# Designing a nanobody against a Bacteroidota STAS/SEC14 domain-containing protein

The target is a STAS/SEC14 domain-containing protein from Bacteroidota.

Target sequence: MKNNLLYKIKKDSKGDYLYIKSDDIITLESKINLLESFKNNKALPRNLRIFDSAGSSKLSFTLSGVRELMKKATEVTEEFDSIKYAIILNTALYVAYVIFAETITANSKFSIKVFSTLKAAKIWLEK

Starting nanobody, numbered sequentially along the chain: QVQLQESGGGLVQPGGSLRLSCAASGTTFPILLMGWYRQAPGKERELVASIVLDGGTFYAESVEGRFTISRDNVKNTLYLQMNSLKPEDTAMYYCRDLQHNSWGQGTQVTVSS

Structure prediction before any mutation:
């Protein structure tokens, strides 16, 4: 079975981080599969940092889907000290969906934030 | 600076209906993501419903099927139609521009016999 490779491990001055090159269409299932891959994965840093290069990708899910995905994300993050998820998106409509995700995960160990540039996303991830 | 003004609150009997409005000003661009929150006495503000510029919606489980969020993108106005109101819906209702993190002053909804 081909499990569309979910991420590549890259390194910067703060250690390992995950790089994701998102497909043209991002589905709820694809992001749930990503989160499931973090469970019981002792190879991952306990302060996990994720860089998702989505660009012009379409988000194929509802605001209710975002709510459910963020619930899953916070549950998975219980195994970690923190997870920071930077997503680069250019499409204003889908930026709104990520802003919703940011809002409903405020004060959790899982943080998600949307950026328009690589530089801004990397600065946030290196904090 | 985006300014938000709610209206349409009031006193209503259980089972009744109200329609809240929120007029947005201080911007020439449509707001991408707006929502309604509520705060009952002694409780934290909670999200009630949200709507994206394209019409995509979210509802809290406690109000789904009874409340309908909508927007007029030309007027930059947000609405909440509240049907089948219950005493537990009693709260101050706030309009929020989630894109710019701006809040209105609130409008009171009271559901009692």
């Amino acid at each position: 079975m081909k499990n569309n490779l979910l991420y590549k491990i890259k390194k910067d001055s703060k250690g390992d981080y995950l790089y994701i090159k998102s497909d043209d269409i991002i589905t709820l299932e694809s992001k749930i599969n990503l989160l499931e891959s973090f469970k019981n994965n002792k190879a991952l840093p306990r302060n996990l940092r994720i860089f998702d290069s989505a660009g012009s990708s379409k988000l194929s899910f509802t605001l209710s889907g975002v709510r459910e995905l963020m619930k899953k994300a916070t549950e998975v993050t219980e195994e970690f000290d923190s997870i920071k998820y930077a997503i680069i998106l250019n499409t204003a409509l889908y930026v709104a969906y990520v802003i919703f995700a940011e809002t409903i995960t405020a004060n959790s160990k899982f943080s998600i934030k949307v950026f328009s540039t690589l530089k801004a996303a990397k600065i946030w991830l290196e904090k | 600076q985006v300014q938000l003004q709610e209206s349409g609150g009031g006193l209503v009997q259980p089972g009744g209906s109200l329609r809240l409005s929120c007029a947005a000003s201080g911007t020439t661009f449509p707001i991408l993501l707006m929502g309604w929150y509520r705060q009952a006495p002694g409780k934290e503000r909670e999200l009630v419903a949200s709507i994206v510029l394209d019409g995509g919606t979210f509802y809290a489980e406690s109000v789904e099927g009874r409340f309908t969020i909508s927007r007029d993108n030309v007027k930059n106005t947000l609405y909440l139609q509240m049907n089948s109101l219950k005493p537990e819906d009693t709260a101050m209702y706030y309009c929020r521009d989630l894109q710019h993190n701006s809040w209105g002053q609130g409008t009171q909804v009271t559901v009692s016999s």

All structures and outcomes here are computed rather than measured, with each effect judged by comparing predicted interfaces.

## The three binding loops

Trial 1 makes two substitutions in CDR3 of the starting nanobody, L98F and H100Y. Binder Leu98 rests against target Thr103, while binder His100 has no consistent contact. Predicted affinity is lower, and the starting design remains the current lead. The model cannot place the variant reliably, so neither new ring can be singled out as the cause.

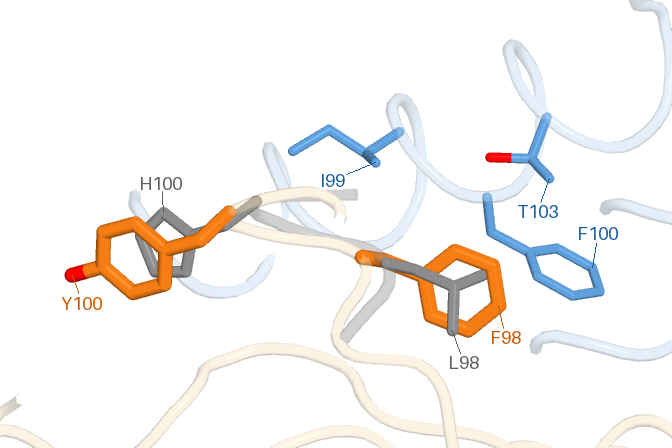
L98F and H100Y are overlaid on the earlier pose near target Ile99, Phe100 and Thr103, with old side chains gray, new ones orange and target residues blue. Dashes in these pictures mark polar contacts in a single prediction; the text follows the consensus of the predictions, so the two can differ.

Trial 2 tests F58N in CDR2, where the phenylalanine lies against target Leu63, Arg67 and Phe100. The variant is predicted to bind more weakly and is set aside. Its pose is uncertain, but a small, neutral amide plausibly gives up the ring's contact surface without offering enough in exchange.

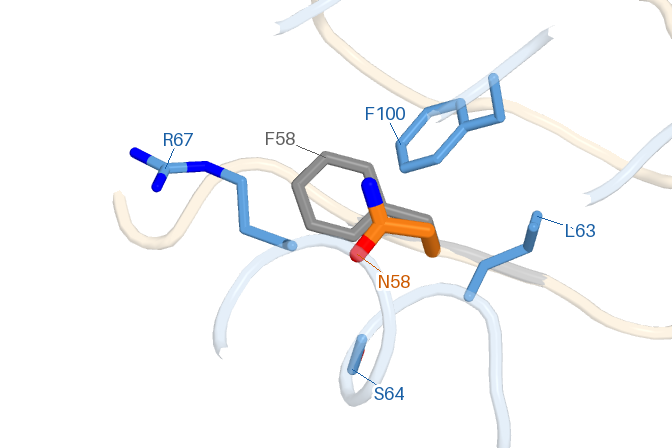
F58N is overlaid on the earlier pose beside target Leu63, Ser64, Arg67 and Phe100.

Trial 3 combines L32I and L33F in CDR1 with V52D in CDR2. Leu32 touches target Ala92, Leu33 meets target Ala96, Ile99 and Phe100, and Val52 sits against target Leu63 and Tyr97. The combination is expected to reduce affinity sharply and is discarded. No dependable pose emerges. Burying a carboxylate among nonpolar groups is usually costly, which makes Asp52 a suspect, although the other substitutions may contribute.

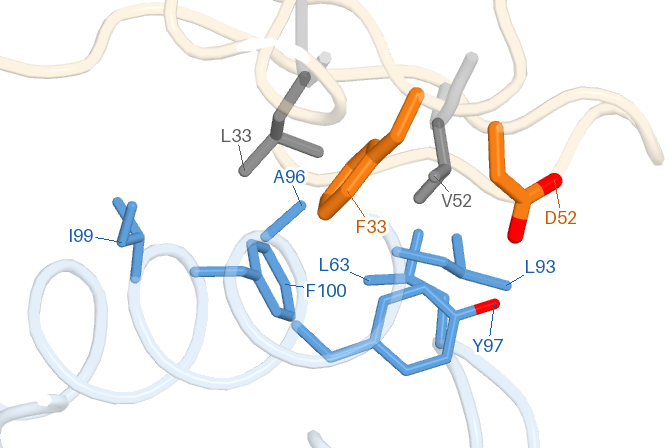
L33F and V52D are shown with target Leu63, Leu93, Ala96, Tyr97, Ile99 and Phe100.

Trial 4 pairs L33I with L98M, changing the leucine that meets target Ala96, Ile99 and Phe100 and the one beside target Thr103. This design ranks higher and becomes the current lead. Both new residues keep their predecessors' partners, so the contacts alone do not explain the gain. Flexible, unbranched methionine may settle more comfortably against Thr103, but the credit belongs to the pair.

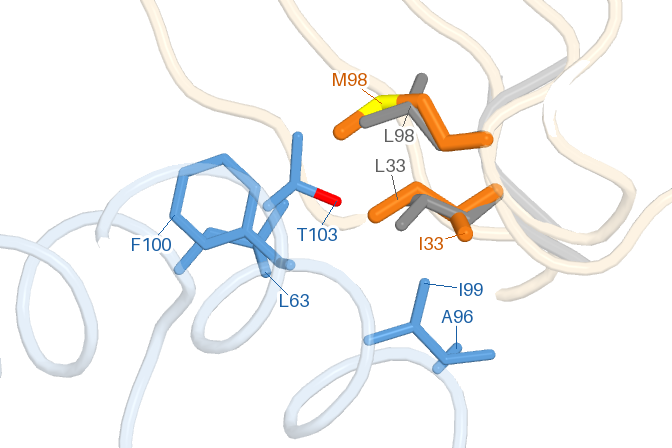
L33I and L98M are shown with target Leu63, Ala96, Ile99, Phe100 and Thr103.

## CDR2 and the base of CDR3

Trial 5 applies T57I and F58N to the new lead. Thr57 only grazes target Leu63 and Ser64, while Phe58 lies against target Leu63, Arg67 and Phe100. By the model, the variant is much less likely to bind, and both substitutions are dropped. Its position on the target is unresolved. The result agrees with trial 2, but does not separate out the effect of Ile57.

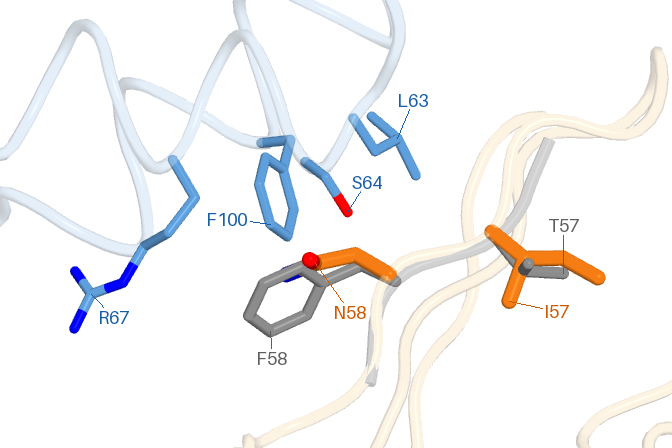
T57I and F58N are overlaid on the earlier pose near target Leu63, Ser64, Arg67 and Phe100.

In trial 6, R96S shortens a CDR3 residue that makes only glancing contact with target Thr103. Predicted affinity falls, so the arginine stays. Ser96 has no regular partner on the target. So faint a lost contact is a thin explanation, and the arginine may also help support its own loop.

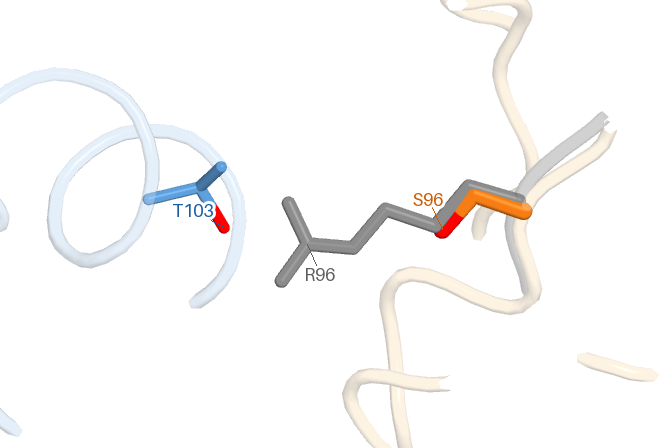
R96S is shown beside target Thr103.

Trial 7 introduces V52W, replacing the valine that nestles against target Leu63 and Tyr97. The variant ranks far below the current lead and is not kept. The model finds no convincing placement for it. Tryptophan is hydrophobic but much larger than valine, so the likely difficulty is a lack of room.

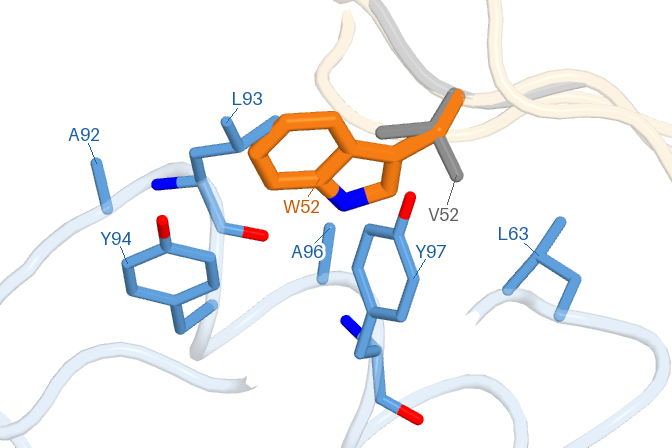
V52W is overlaid on the earlier pose among target Leu63, Ala92, Leu93, Tyr94, Ala96 and Tyr97.

Trial 8 tests F58D, again replacing the ring that contacts target Leu63, Arg67 and Phe100. The substitution is expected to enhance affinity, and this design takes over as the current lead. Asp58 still touches those residues, and adds a salt bridge with target Arg67 and a hydrogen bond to target Ser64. Framework residue Leu47 loses its contact with target Phe100, apparently an affordable loss. The comparison with asparagine is instructive: the two side chains are nearly the same size, but only aspartate complements the arginine's positive charge. Charge is therefore the likely source of the gain.

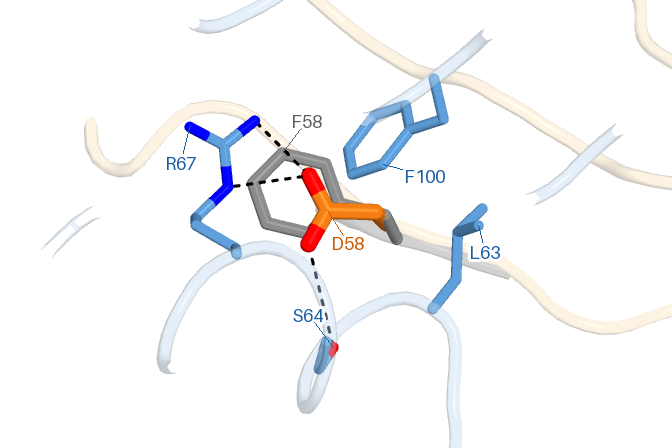
F58D is shown with target Leu63, Ser64, Arg67 and Phe100.

Trial 9 combines D58A and Y59D. Asp58 holds the polar links to target Arg67 and Ser64 and touches target Leu63 and Phe100, whereas Tyr59 only brushes Arg67. Predicted affinity is much lower, and the current lead stands. Ala58 keeps just the contacts with Leu63 and Phe100, while Asp59 forms a backbone hydrogen bond to Arg67 but no salt bridge. An acid one position along seems unable to replace Asp58, though removing the tyrosine may carry its own cost.

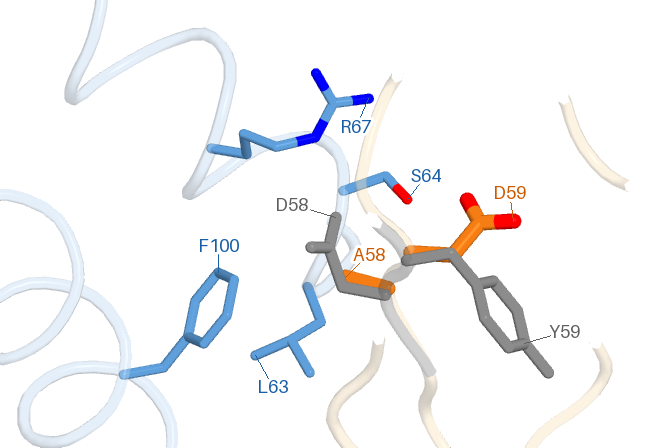
D58A and Y59D are shown near target Leu63, Ser64, Arg67 and Phe100.

## The hydrophobic patch and its edges

Trial 10 brings together G56S, M98I and Q99L. Binder Gly56 and Gln99 lightly touch target Leu63 and Ile99, respectively, and Met98 lies against target Thr103. The variant is predicted to bind far more weakly and is not carried forward.

Some contacts are nevertheless gained. Ser56 hydrogen-bonds to the backbone of target Leu63, both Ser56 and binder Asp54 hydrogen-bond to target Tyr97, and binder Leu99 settles against target Ile99. However, Ile98 only skims target Ile99 and Thr103, binder Ile33 loses target Ile99, and Asp58 loses its bond to target Ser64. These losses may outweigh the additions.

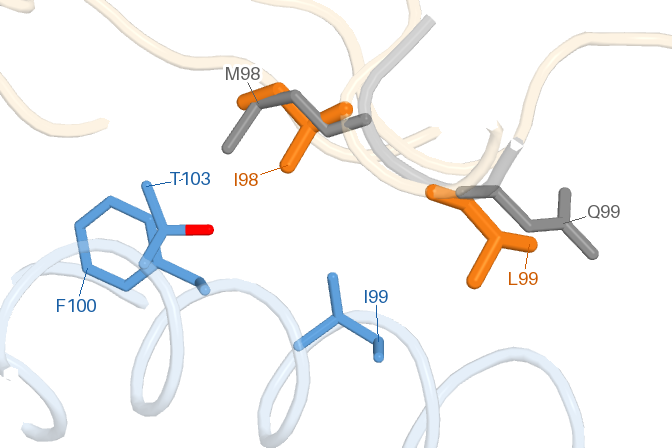
M98I and Q99L are shown with target Ile99, Phe100 and Thr103.

Trial 11 makes I33F, S50N and D58N. Ile33 contacts target Ala96, Ile99 and Phe100, Ser50 in CDR2 also meets target Phe100, and Asp58 pairs with target Arg67. The design ranks much lower and is abandoned. With no trustworthy pose, any explanation is tentative, but it removes the charge at position 58 while enlarging two side chains that face the same target ring.

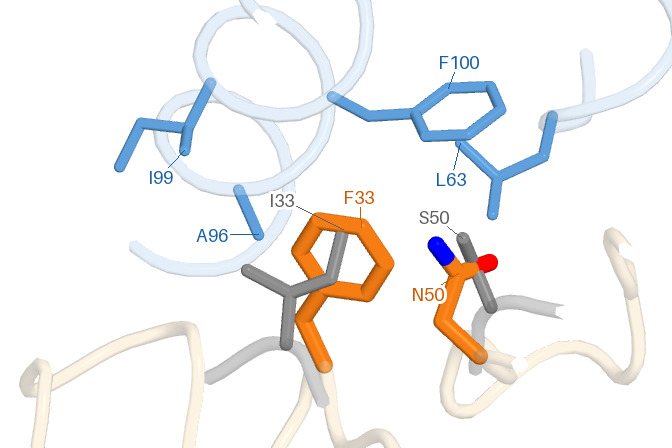
I33F and S50N are shown with target Leu63, Ala96, Ile99 and Phe100.

Trial 12 tests L32N at the CDR1 leucine that touches target Ala92. By the model, binding becomes less likely, so Leu32 is retained. Asn32 still reaches Ala92, and binder Asp54 gains a hydrogen bond to target Tyr97, but neighboring Ile33 loses contact with target Ile99. A polar amide is probably a poorer partner for alanine's methyl group, and the loop may shift slightly.

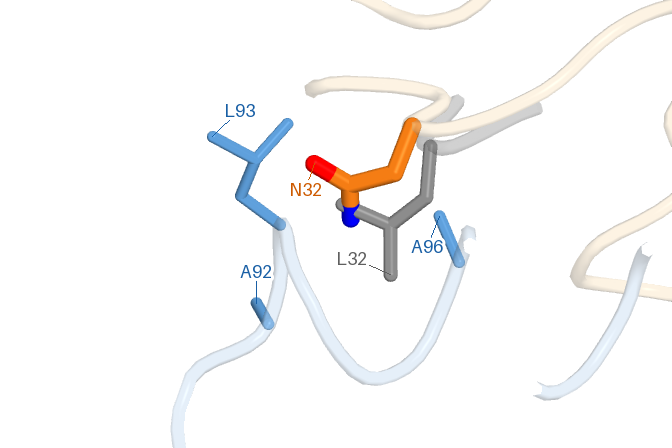
L32N is shown beside target Ala92, Leu93 and Ala96.

Trial 13 pairs V52F with G56L. In the current lead, Val52 is surrounded by target Leu63, Leu93, Ala96 and Tyr97, and Gly56 just reaches Leu63. The pair is expected to reduce affinity greatly, and neither is adopted. The variant cannot be positioned with confidence. Crowding at position 52 would match the tryptophan result, although Leu56 could also disturb the loop.

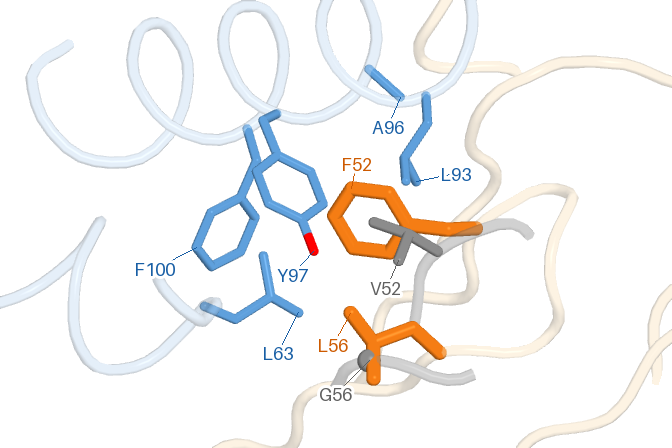
V52F and G56L are shown with target Leu63, Leu93, Ala96, Tyr97 and Phe100.

Trial 14 combines I33L, G56S and Q99L. Ile33 meets target Ala96, Ile99 and Phe100, while Gly56 and Gln99 have only their marginal contacts with target Leu63 and Ile99. Predicted affinity is higher, and all three substitutions pass into the current lead.

The restored Leu33 keeps the same partners. Ser56 hydrogen-bonds to the backbone of target Leu63, binder Leu99 lies against target Ala96 and Ile99, and binder Asp54 now both rests on target Tyr97 and hydrogen-bonds to it. Trial 10 also contained G56S and Q99L, but had isoleucine at positions 33 and 98, where this design has leucine and methionine. The opposite outcomes suggest that the new contacts pay off only when the surrounding side chains fit.

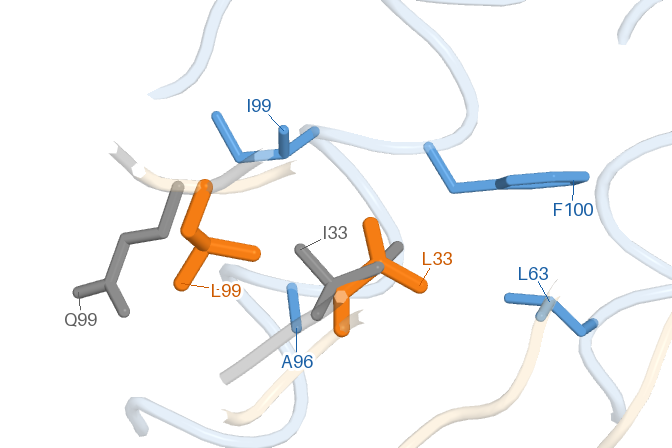
I33L and Q99L are shown with target Leu63, Ala96, Ile99 and Phe100.

## Around target Ile99 and Phe100

Trial 15 makes L33F and I51L. Leu33 sits against target Ala96, Ile99 and Phe100, and Ile51 in CDR2 grazes target Leu63. The variant is predicted to bind more weakly, leaving the current lead unchanged. Phe33 keeps the same partners, Leu51 has no lasting contact, and binder Leu47 regains target Phe100. These changes do not readily explain the decline. Every variant with Phe33 has ranked lower, though it has never been tested alone.

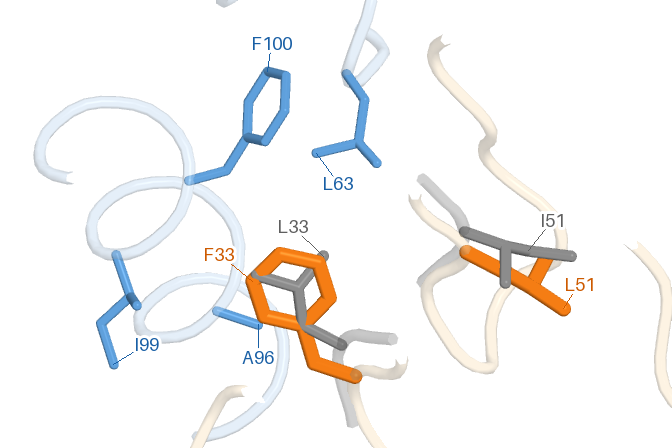
L33F and I51L are shown with target Leu63, Ala96, Ile99 and Phe100.

Trial 16 tests L99F at the CDR3 leucine that contacts target Ala96 and Ile99. This variant is predicted to bind more tightly and becomes the current lead. Binder Phe99 keeps both contacts and extends to target Val95. The ring probably covers more of the helix's nonpolar face, and because it is the only change, the gain can be assigned to it.

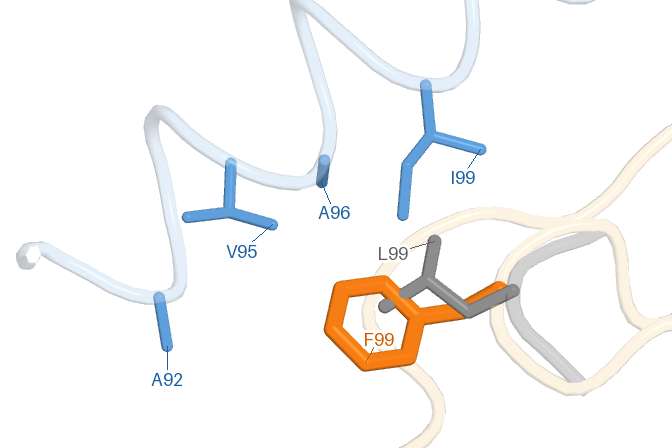
L99F is shown with target Ala92, Val95, Ala96 and Ile99.

Trial 17 places M98Y next door, replacing the methionine against target Thr103. Predicted affinity drops, and Met98 is kept. Tyr98 reaches target Phe100 as well as Thr103, but binder Leu33 loses target Ile99. The rigid ring may win its extra contact by nudging another part of the interface out of place.

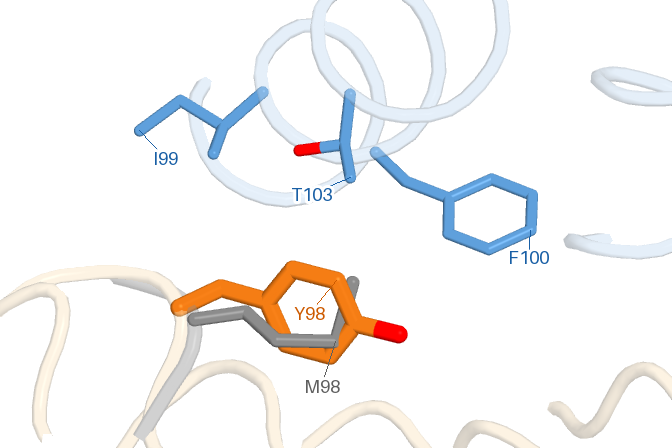
M98Y is shown with target Ile99, Phe100 and Thr103.

Trial 18 combines F29E, D58Y and M98F. Phe29 in CDR1 has no persistent target contact, Asp58 forms the salt bridge with target Arg67, and Met98 touches target Thr103. The design ranks far lower and is not adopted. Glu29 finds no steady partner, Phe98 still meets Thr103, and Tyr58 touches target Leu63, Arg67 and Phe100 without the salt bridge. That missing charge pair is a plausible cause, though the other substitutions may share responsibility.

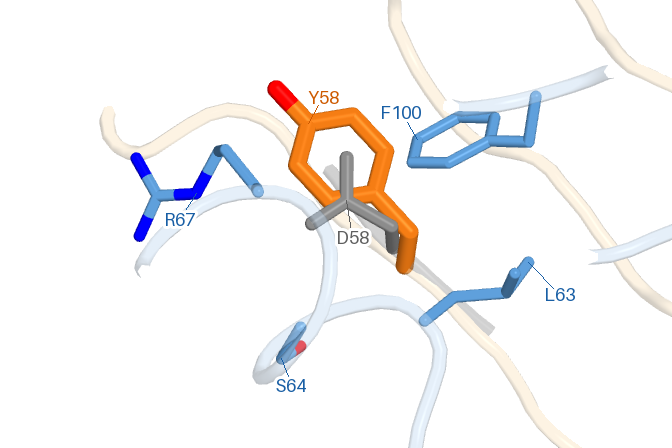
D58Y is shown with target Leu63, Ser64, Arg67 and Phe100.

## The whole interface

The best design overall comes from trial 16. It differs from the start by G56S, F58D, L98M and Q99F, its predicted affinity is far higher, and its interface is modelled with confidence.

Final nanobody: QVQLQESGGGLVQPGGSLRLSCAASGTTFPILLMGWYRQAPGKERELVASIVLDGSTDYAESVEGRFTISRDNVKNTLYLQMNSLKPEDTAMYYCRDMFHNSWGQGTQVTVSS

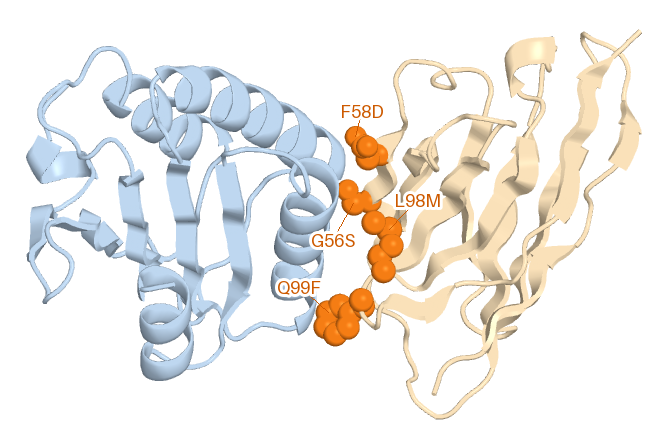
The final complex is shown with the target pale blue, the binder pale orange and the side chains that differ from the start as orange spheres.

The predictions favor a binder that covers the target's hydrophobic helical surface with carefully sized side chains. In CDR1, leucine suits position 32 against target Ala92, and an aliphatic residue suits position 33 against target Ala96, Ile99 and Phe100. In CDR2, compact Val52 fits against target Leu63 and Tyr97, with Ser50 beside target Phe100. In CDR3, the model prefers flexible Met98 at target Thr103 and aromatic Phe99 across target Val95, Ala96 and Ile99, with Arg96 left in place.

The favored polar contacts come from CDR2. Aspartate at position 58 pairs with target Arg67 and has the clearest individual support. Ser56 bonds to the backbone of target Leu63, and Asp54 bonds to target Tyr97 while touching target Leu93, though neither bond is shown to help on its own.

The predictions argue against neutralizing Asp58, making position 32 polar, or putting a ring at position 52 or 98. With less certainty, they also disfavor a charge at 52 and phenylalanine at 33. Added contacts deserve caution whenever they come at the expense of existing ones, particularly that between binder position 33 and target Ile99.